# Substitutions in a minibinder against a putative Brevibacillus DNA-binding protein

Target, a putative DNA-binding protein from Brevibacillus: MILLETVGQRIRKLRKANNWTQEQFANRVNVSPQKVSNWERDYTSPSVEDIARIAQICNTESDYILTGRTSPLTSSAKSDKHLSEFENLFFFELDKLSEEDKKKALEHVRYLRYIAEQQK

Starting binder: SPEEEAERAFLRGLLEMYAAFFRFYRRFRRAGGSRRRKRRALRRFRREARRIATSPELREFADKVIDFAQSLVDSN

This is the structural model for those sequences.
Amino acid sequence: MILLETVGQRIRKLRKANNWTQEQFANRVNVSPQKVSNWERDYTSPSVEDIARIAQICNTESDYILTGRTSPLTSSAKSDKHLSEFENLFFFELDKLSEEDKKKALEHVRYLRYIAEQQK
Amino acid sequence: SPEEEAERAFLRGLLEMYAAFFRFYRRFRRAGGSRRRKRRALRRFRREARRIATSPELREFADKVIDFAQSLVDSN
């Protein structure tokens, strides 16, 4: 199981999860819309200060934006304590599976979370 | 083998339970302050979870998740 998301793709994902246009997002972060567009296309990298502001505004962690590293599941669960608690119950049950089946389960769960995020 | 078939069934049940909880949680969040809508969402989830839980192991997990969902409705 390999995470291939870029910083720009995670920023776009966070923006879309909040139902913001690039212009609305840029205004909240206090940058130009062109700067947001360049980040999301991986044309430029956000500064450390930009990443901290994005994390604050999107209610997530700078480490997630920088590396994608979180629990085995991605950011929306991390920012929601009820969902995180459910996922802890779920992860406990996954540990009963073989490593191969655990990997398959995590891949499927990532897909389910992606679909859920698209539906708002 | 019987063990492999049981593991595949358990894996399917876990994934179906995960998806069912997400549907419940979306409804729960969208209910705002309406306890009636939250209770309806919980009833739907309970039915789905019981249908998914075809083995003793899945029933044990389903009971834990149902209890968690109930506590969310009771405290919100």
């Amino acid at each position: 199981m390999i995470l291939l998301e870029t910083v720009g793709q995670r920023i776009r994902k966070l923006r879309k999860a909040n139902n913001w246009t690039q212009e609305q997002f840029a205004n909240r972060v206090n940058v130009s819309p062109q700067k947001v567009s360049n980040w999301e296309r991986d044309y430029t990298s956000p500064s450390v200060e930009d990443i901290a502001r994005i994390a604050q505004i999107c209610n997530t962690e700078s480490d997630y934006i920088l590396t994608g590293r979180t629990s085995p599941l991605t950011s929306s669960a991390k920012s929601d304590k009820h969902l995180s608690e459910f996922e802890n119950l779920f992860f406990f049950e996954l540990d009963k599976l073989s490593e191969e089946d655990k990997k398959k389960a995590l891949e499927h769960v990532r897909y389910l979370r992606y679909i859920a995020e698209q539906q708002k | 083998s019987p063990e492999e078939e049981a593991e595949r069934a358990f894996l399917r049940g876990l994934l179906e339970m995960y998806a069912a909880f997400f549907r419940f949680y979306r409804r729960f969040r969208r209910a705002g302050g309406s306890r009636r809508r939250k209770r309806r969402a919980l009833r739907r989830f309970r039915r789905e979870a019981r249908r998914i839980a075809t083995s003793p192991e899945l029933r044990e997990f389903a009971d834990k998740v149902i209890d968690f969902a109930q506590s969310l409705v009771d405290s919100n």

All structures and binding outcomes here were predicted by computer, and none was measured.

## The middle of helix 1 and the face of helix 3

In trial 1, E7H+Y18D+F22D was predicted to weaken binding relative to the starting design. The variant could not be placed reliably on the target. Binder Y18 and F22 had covered a largely hydrophobic surface including target L83, F86, F90 and V109, where aspartates would probably be costly to bury. The loss of binder E7, which had hydrogen-bonded to target S98, may also have mattered.

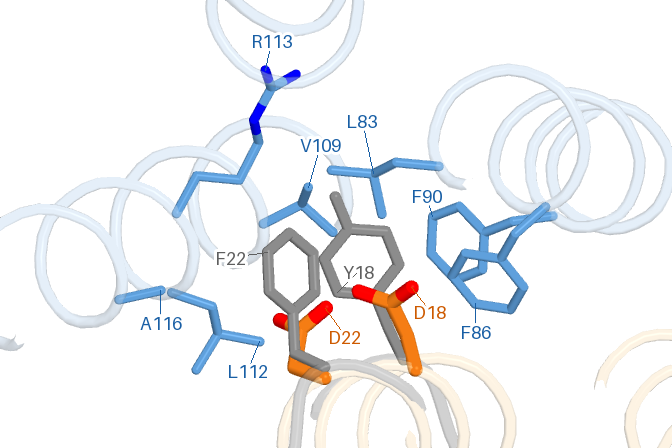
Y18D and F22D laid onto the earlier pose near target L83, F86, F90 and R113, with old side chains in gray, new ones in orange and target residues in blue. In every panel, a dashed line is a polar contact in that particular model; only those that persist from model to model count as bonds in the text.

Trial 2 evaluated F22L, which greatly helped predicted binding and was carried forward. The phenylalanine had rested against target L83, R113 and A116, whereas the leucine met target L112. Further along helix 1, binder R30 gained a hydrogen bond to the backbone of target Q119. A smaller, still nonpolar side chain may have let the helix settle better.

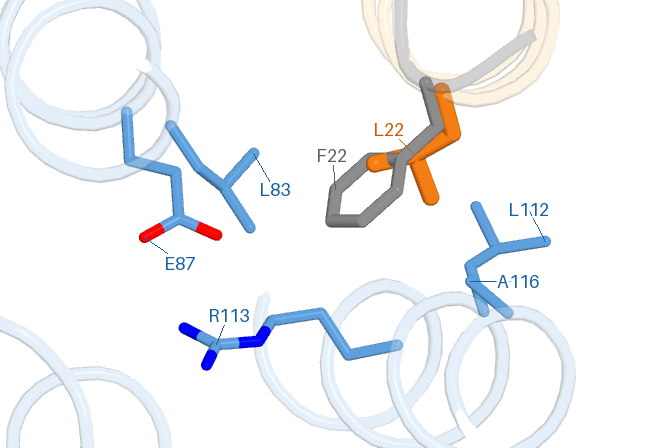
F22L beside target L83, L112, R113 and A116.

Under F68K, in trial 3, modelled binding was impaired. Binder F68, on helix 3, had lain against target H82, E85, F86 and L89. The lysine formed a salt bridge with target E85 but gave up that packing, suggesting that an ion pair was a poor exchange for the ring.

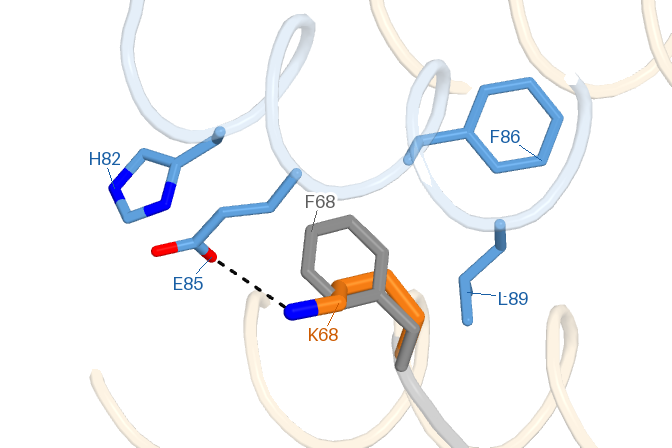
F68K among target H82, E85, F86 and L89.

## The N-terminal end of helix 1

Following F10R+L15W in trial 4, the predicted complex was much less stable. Binder R10 still touched target L97, while W15 kept the leucine's contact with target H108 but lost target A105. Binder E7 also lost its hydrogen bonds to target S98, so one or both substitutions may have displaced this end of the helix.

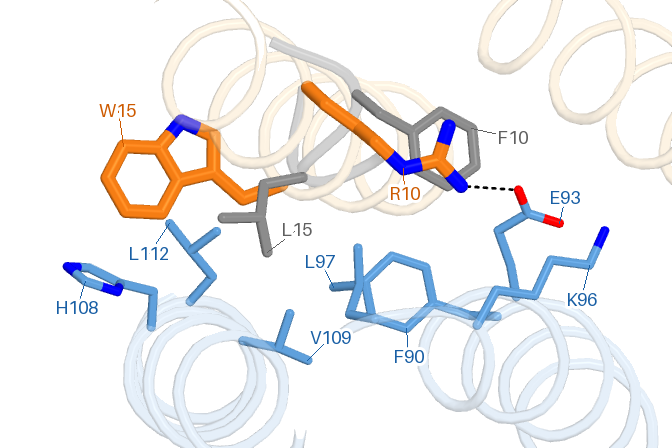
L15W and F10R with target E93, L97, H108 and V109.

In the trial 5 simulations, F10Y+L11A was predicted to bind more favorably and became the best design so far. The tyrosine retained the ring's contact with target L97 and added a hydrogen bond to target E93. The alanine also touched target L97 but no longer reached target D101 or A105. Either the new hydroxyl or the reduced bulk could have been responsible.

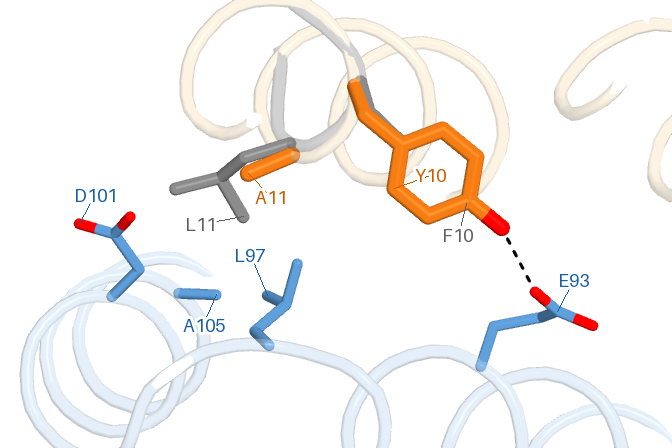
F10Y and L11A near target E93, L97, D101 and A105.

With E7Y+L72F, in trial 6, predicted binding suffered badly. No dependable binding arrangement emerged. Binder E7 had accepted hydrogen bonds from both the side chain and backbone of target S98, which a tyrosine would struggle to reproduce. The larger residue at binder position 72 may also have crowded target H82.

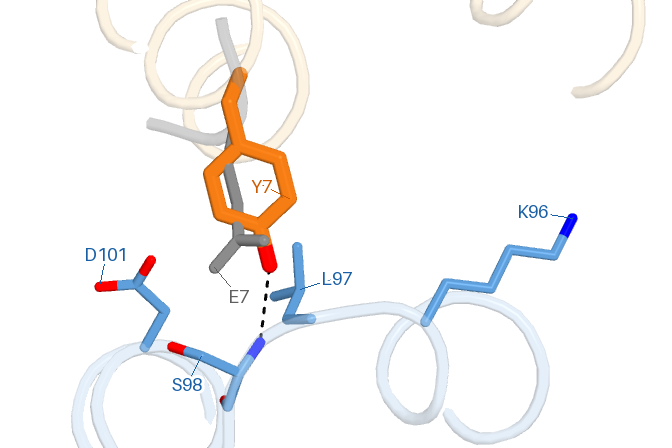
E7Y beside target K96, L97, S98 and D101.

## Helix 2 and the central turns of helix 1

Trial 7 evaluated R35Q, which neither helped nor hurt predicted binding appreciably and was not retained. Neither residue at this helix 2 position made lasting contact with the target, which probably explained the indifference.

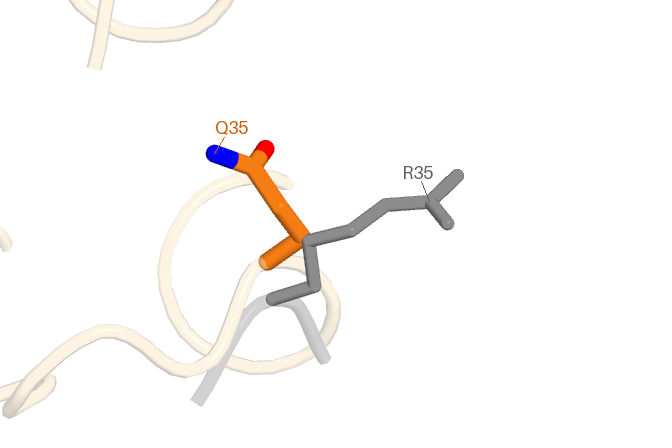
R35Q, with no target residue near enough to be drawn.

Under A19F+R26M, in trial 8, computed binding was severely impaired. The position of the binder became uncertain. Binder A19 had sat against target L112, perhaps leaving too little room for a ring, and methionine lacked the donors through which binder R26 had hydrogen-bonded to the backbone of target Q119.

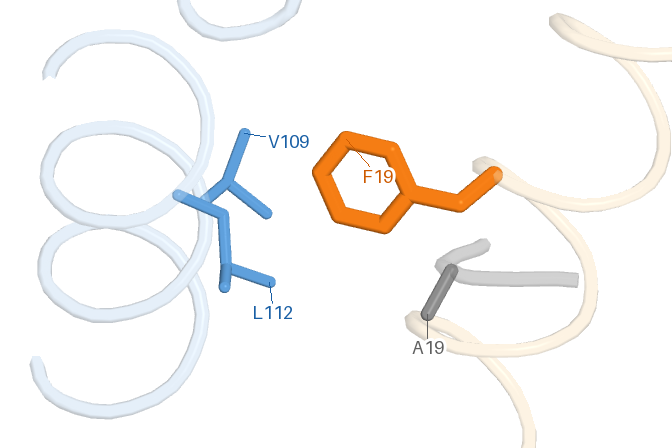
A19F next to target V109 and L112.

Following L15R+Y18W+R39E in trial 9, the modelled complex was far less stable. There was no trustworthy structure to inspect. Binder L15 had touched target A105 and H108, and Y18 had been enclosed by target F86, E87, F90, V109, L112 and R113. Added charge at the first site or bulk at the second seemed likelier causes than the change to binder R39, which had made no persistent target contact.

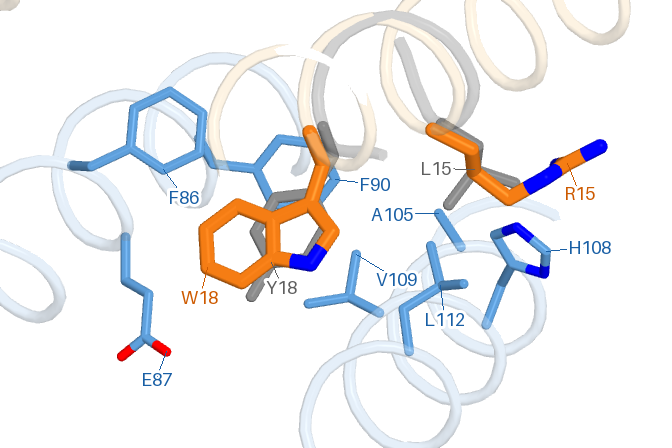
Y18W and L15R with target F86, E87, F90, A105, H108 and V109.

## Positions facing target F86 and S98

In the trial 10 simulations, E7R+Y18I+F21Y was predicted to bind much less favorably than the best design so far. Its placement was unresolved. Arginine reversed the charge facing target S98, isoleucine removed the ring and the hydroxyl that had bonded to target E87, and tyrosine brought a polar group toward target F86. Their effects could not be separated.

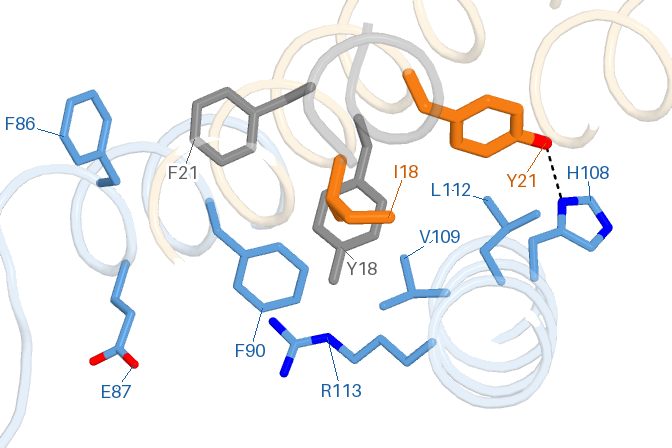
Y18I and F21Y near target F86, E87, F90 and V109.

With L14F+K64R+F68Y, in trial 11, predicted binding fell sharply. The model found no convincing fit. Binder L14 had contacted target F90 and E93, K64 had only grazed target L89 and E93, and F68 had covered target E85, F86 and L89. Each replacement was larger, so crowding was one possible explanation.

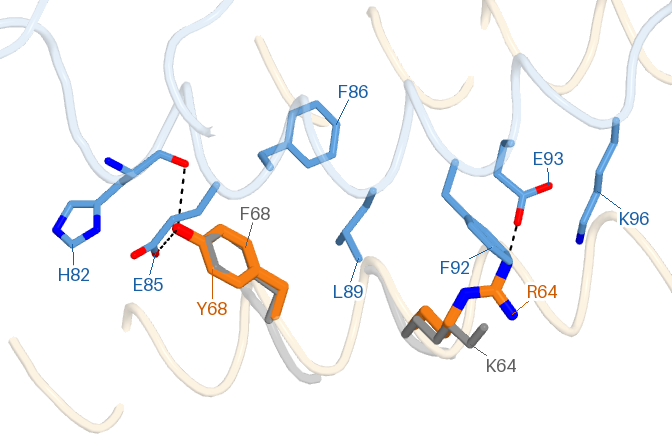
F68Y and K64R facing target E85, F86, L89 and E93.

Trial 12 evaluated E7D+R8H+F21L, which greatly hurt predicted binding. Its contacts could not be assigned with confidence. Aspartate preserved the charge of binder E7 but may have been too short to reach target S98, while leucine removed the ring that had met target F86. Binder R8 had only brushed target D101.

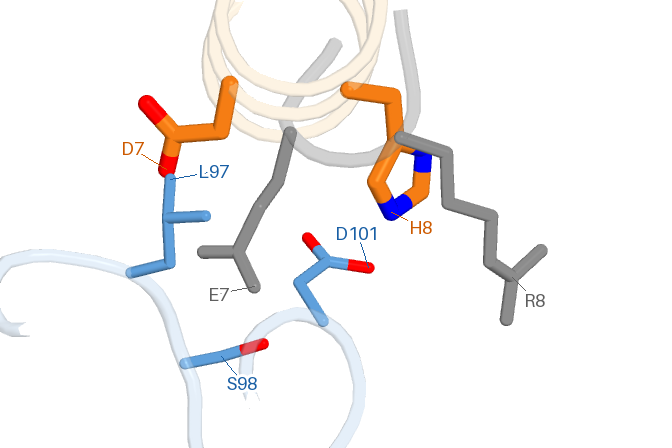
E7D and R8H beside target L97, S98 and D101.

Under Y10F+A11I+L22R, in trial 13, modelled binding was impaired. Binder R22 touched target L83 and A116 and formed salt bridges with target E87 and E117, but lay near the like-charged target R113. Binder I11 reached target D101, F10 lacked the hydrogen bond to target E93, and E7 lost its bonds to target S98. The new ion pairs apparently did not make up for the losses.

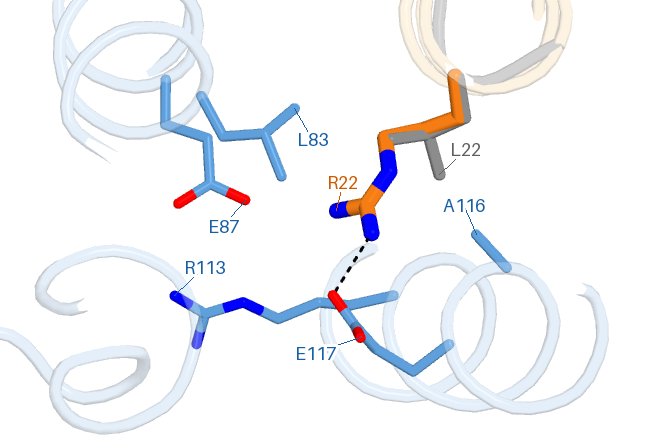
L22R with target L83, E87, R113, A116 and E117, the old binder laid onto the new pose.

Following F21Y alone, in trial 14, the predicted complex was less stable. The tyrosine kept the contact with target F86 and added target L83, yet its hydroxyl found no hydrogen-bonding partner on the target. An unsatisfied polar group in a hydrophobic setting was a plausible cause.

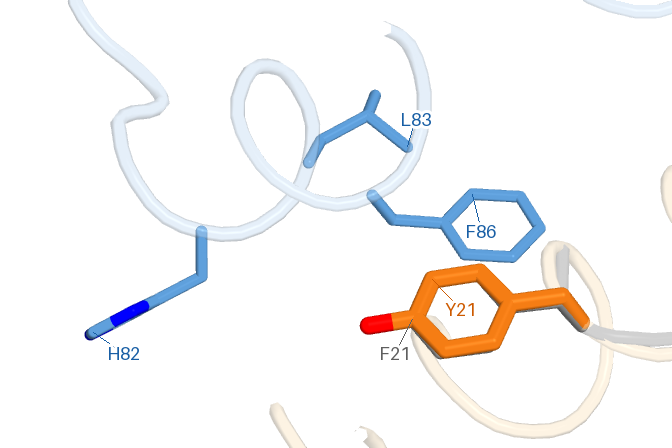
F21Y against target H82, L83 and F86.

## The pocket beside target E87 and the ends of helix 1

In the trial 15 simulations, E7Q+Y18F was predicted to bind far less favorably than the best design so far. Binder F18 touched the same target residues as the tyrosine but could not hydrogen-bond to target E87. Binder Q7 stayed against target L97 but made no bonds to target S98. One or both sets of hydrogen bonds therefore appeared important.

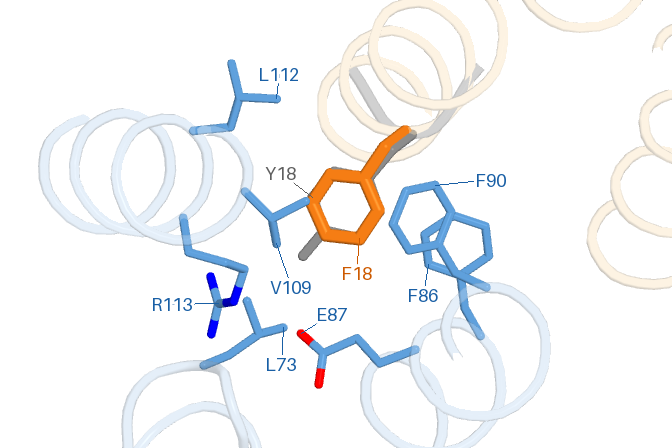
Y18F surrounded by target F86, E87, F90, V109, L112 and R113.

With Y18L+R30E+L72Y, in trial 16, predicted binding suffered heavily. No well-defined complex was obtained. Leucine lacked the reach and hydroxyl of binder Y18, glutamate could not replace R30 as a donor to the backbone of target Q119, and tyrosine added bulk beside target H82. Any of these could have contributed.

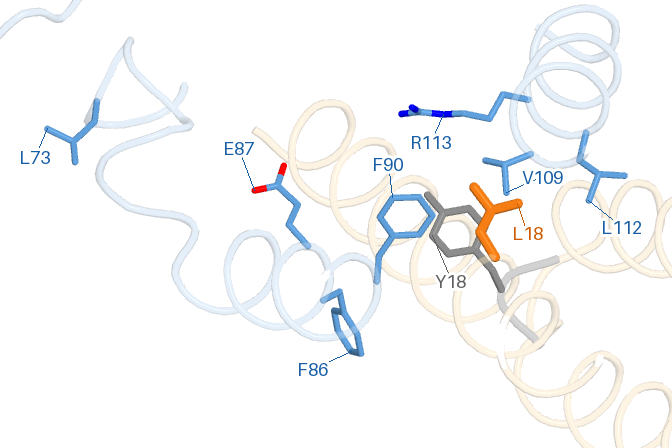
Y18L amid target F86, E87, F90, V109 and L112.

Trial 17 evaluated A19D+Y25L+R35Q, which helped predicted binding and was kept. Binder L25 gave up the tyrosine's hydrogen bond to target D80, remained against target H82 and gained target L83. Binder D19 touched target L112, as the alanine had, and L22 now also reached target L83 and A116. Because R35Q had been neutral alone and still made no steady contact, the gain probably came from one or both of the other substitutions, perhaps through closer hydrophobic packing.

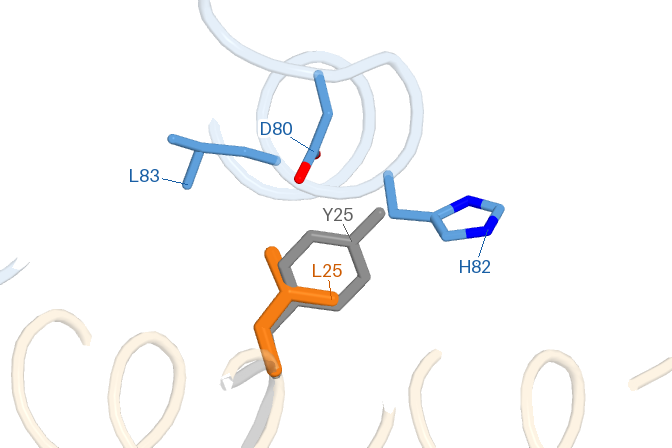
Y25L near target D80, H82 and L83, the old binder laid onto the new pose.

## What the target wants from a binder

The best design overall carried F10Y+L11A+A19D+F22L+Y25L+R35Q. It had a confidently modelled interface and was predicted to bind far better than the starting design.

Final binder: SPEEEAERAYARGLLEMYDAFLRFLRRFRRAGGSQRRKRRALRRFRREARRIATSPELREFADKVIDFAQSLVDSN

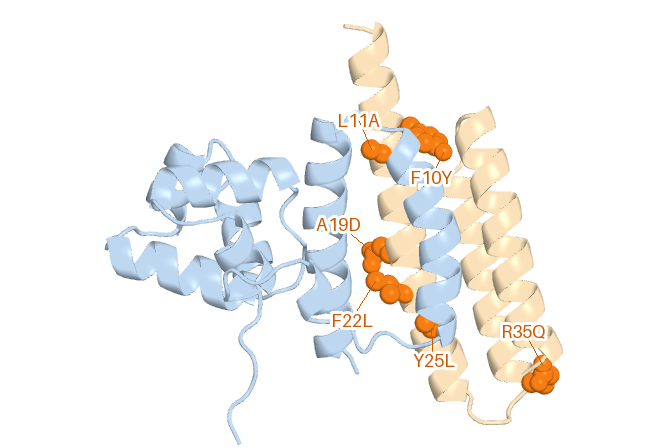
The whole final complex, with the target in pale blue, the binder in pale orange and side chains that differ from the start as orange spheres.

The predictions favored a hydrophobic binder face held by a few well-placed hydrogen bonds. Binder Y18 filled the pocket around target F86, F90 and V109 and bonded to target E87 and R113, while binder E7 held target S98. Every variant that replaced either ranked lower, although neither was changed alone. Binder R26 and R30 supplied donors to target Q119, and R29 paired with target D80.

Single substitutions gave the firmest preferences: leucine over phenylalanine at binder position 22, phenylalanine over tyrosine at 21, and phenylalanine over lysine at 68. Tyrosine at 10, alanine at 11, aspartate at 19 and leucine at 25 were supported only in combination. Binder L14, L15, F61, V65 and L72 completed the nonpolar surface.

The predictions disfavored trading nonpolar packing for salt bridges and placing an unpaired hydroxyl near target L83 and F86. Less certainly, they also argued against large rings at binder positions 14, 15, 19 and 72.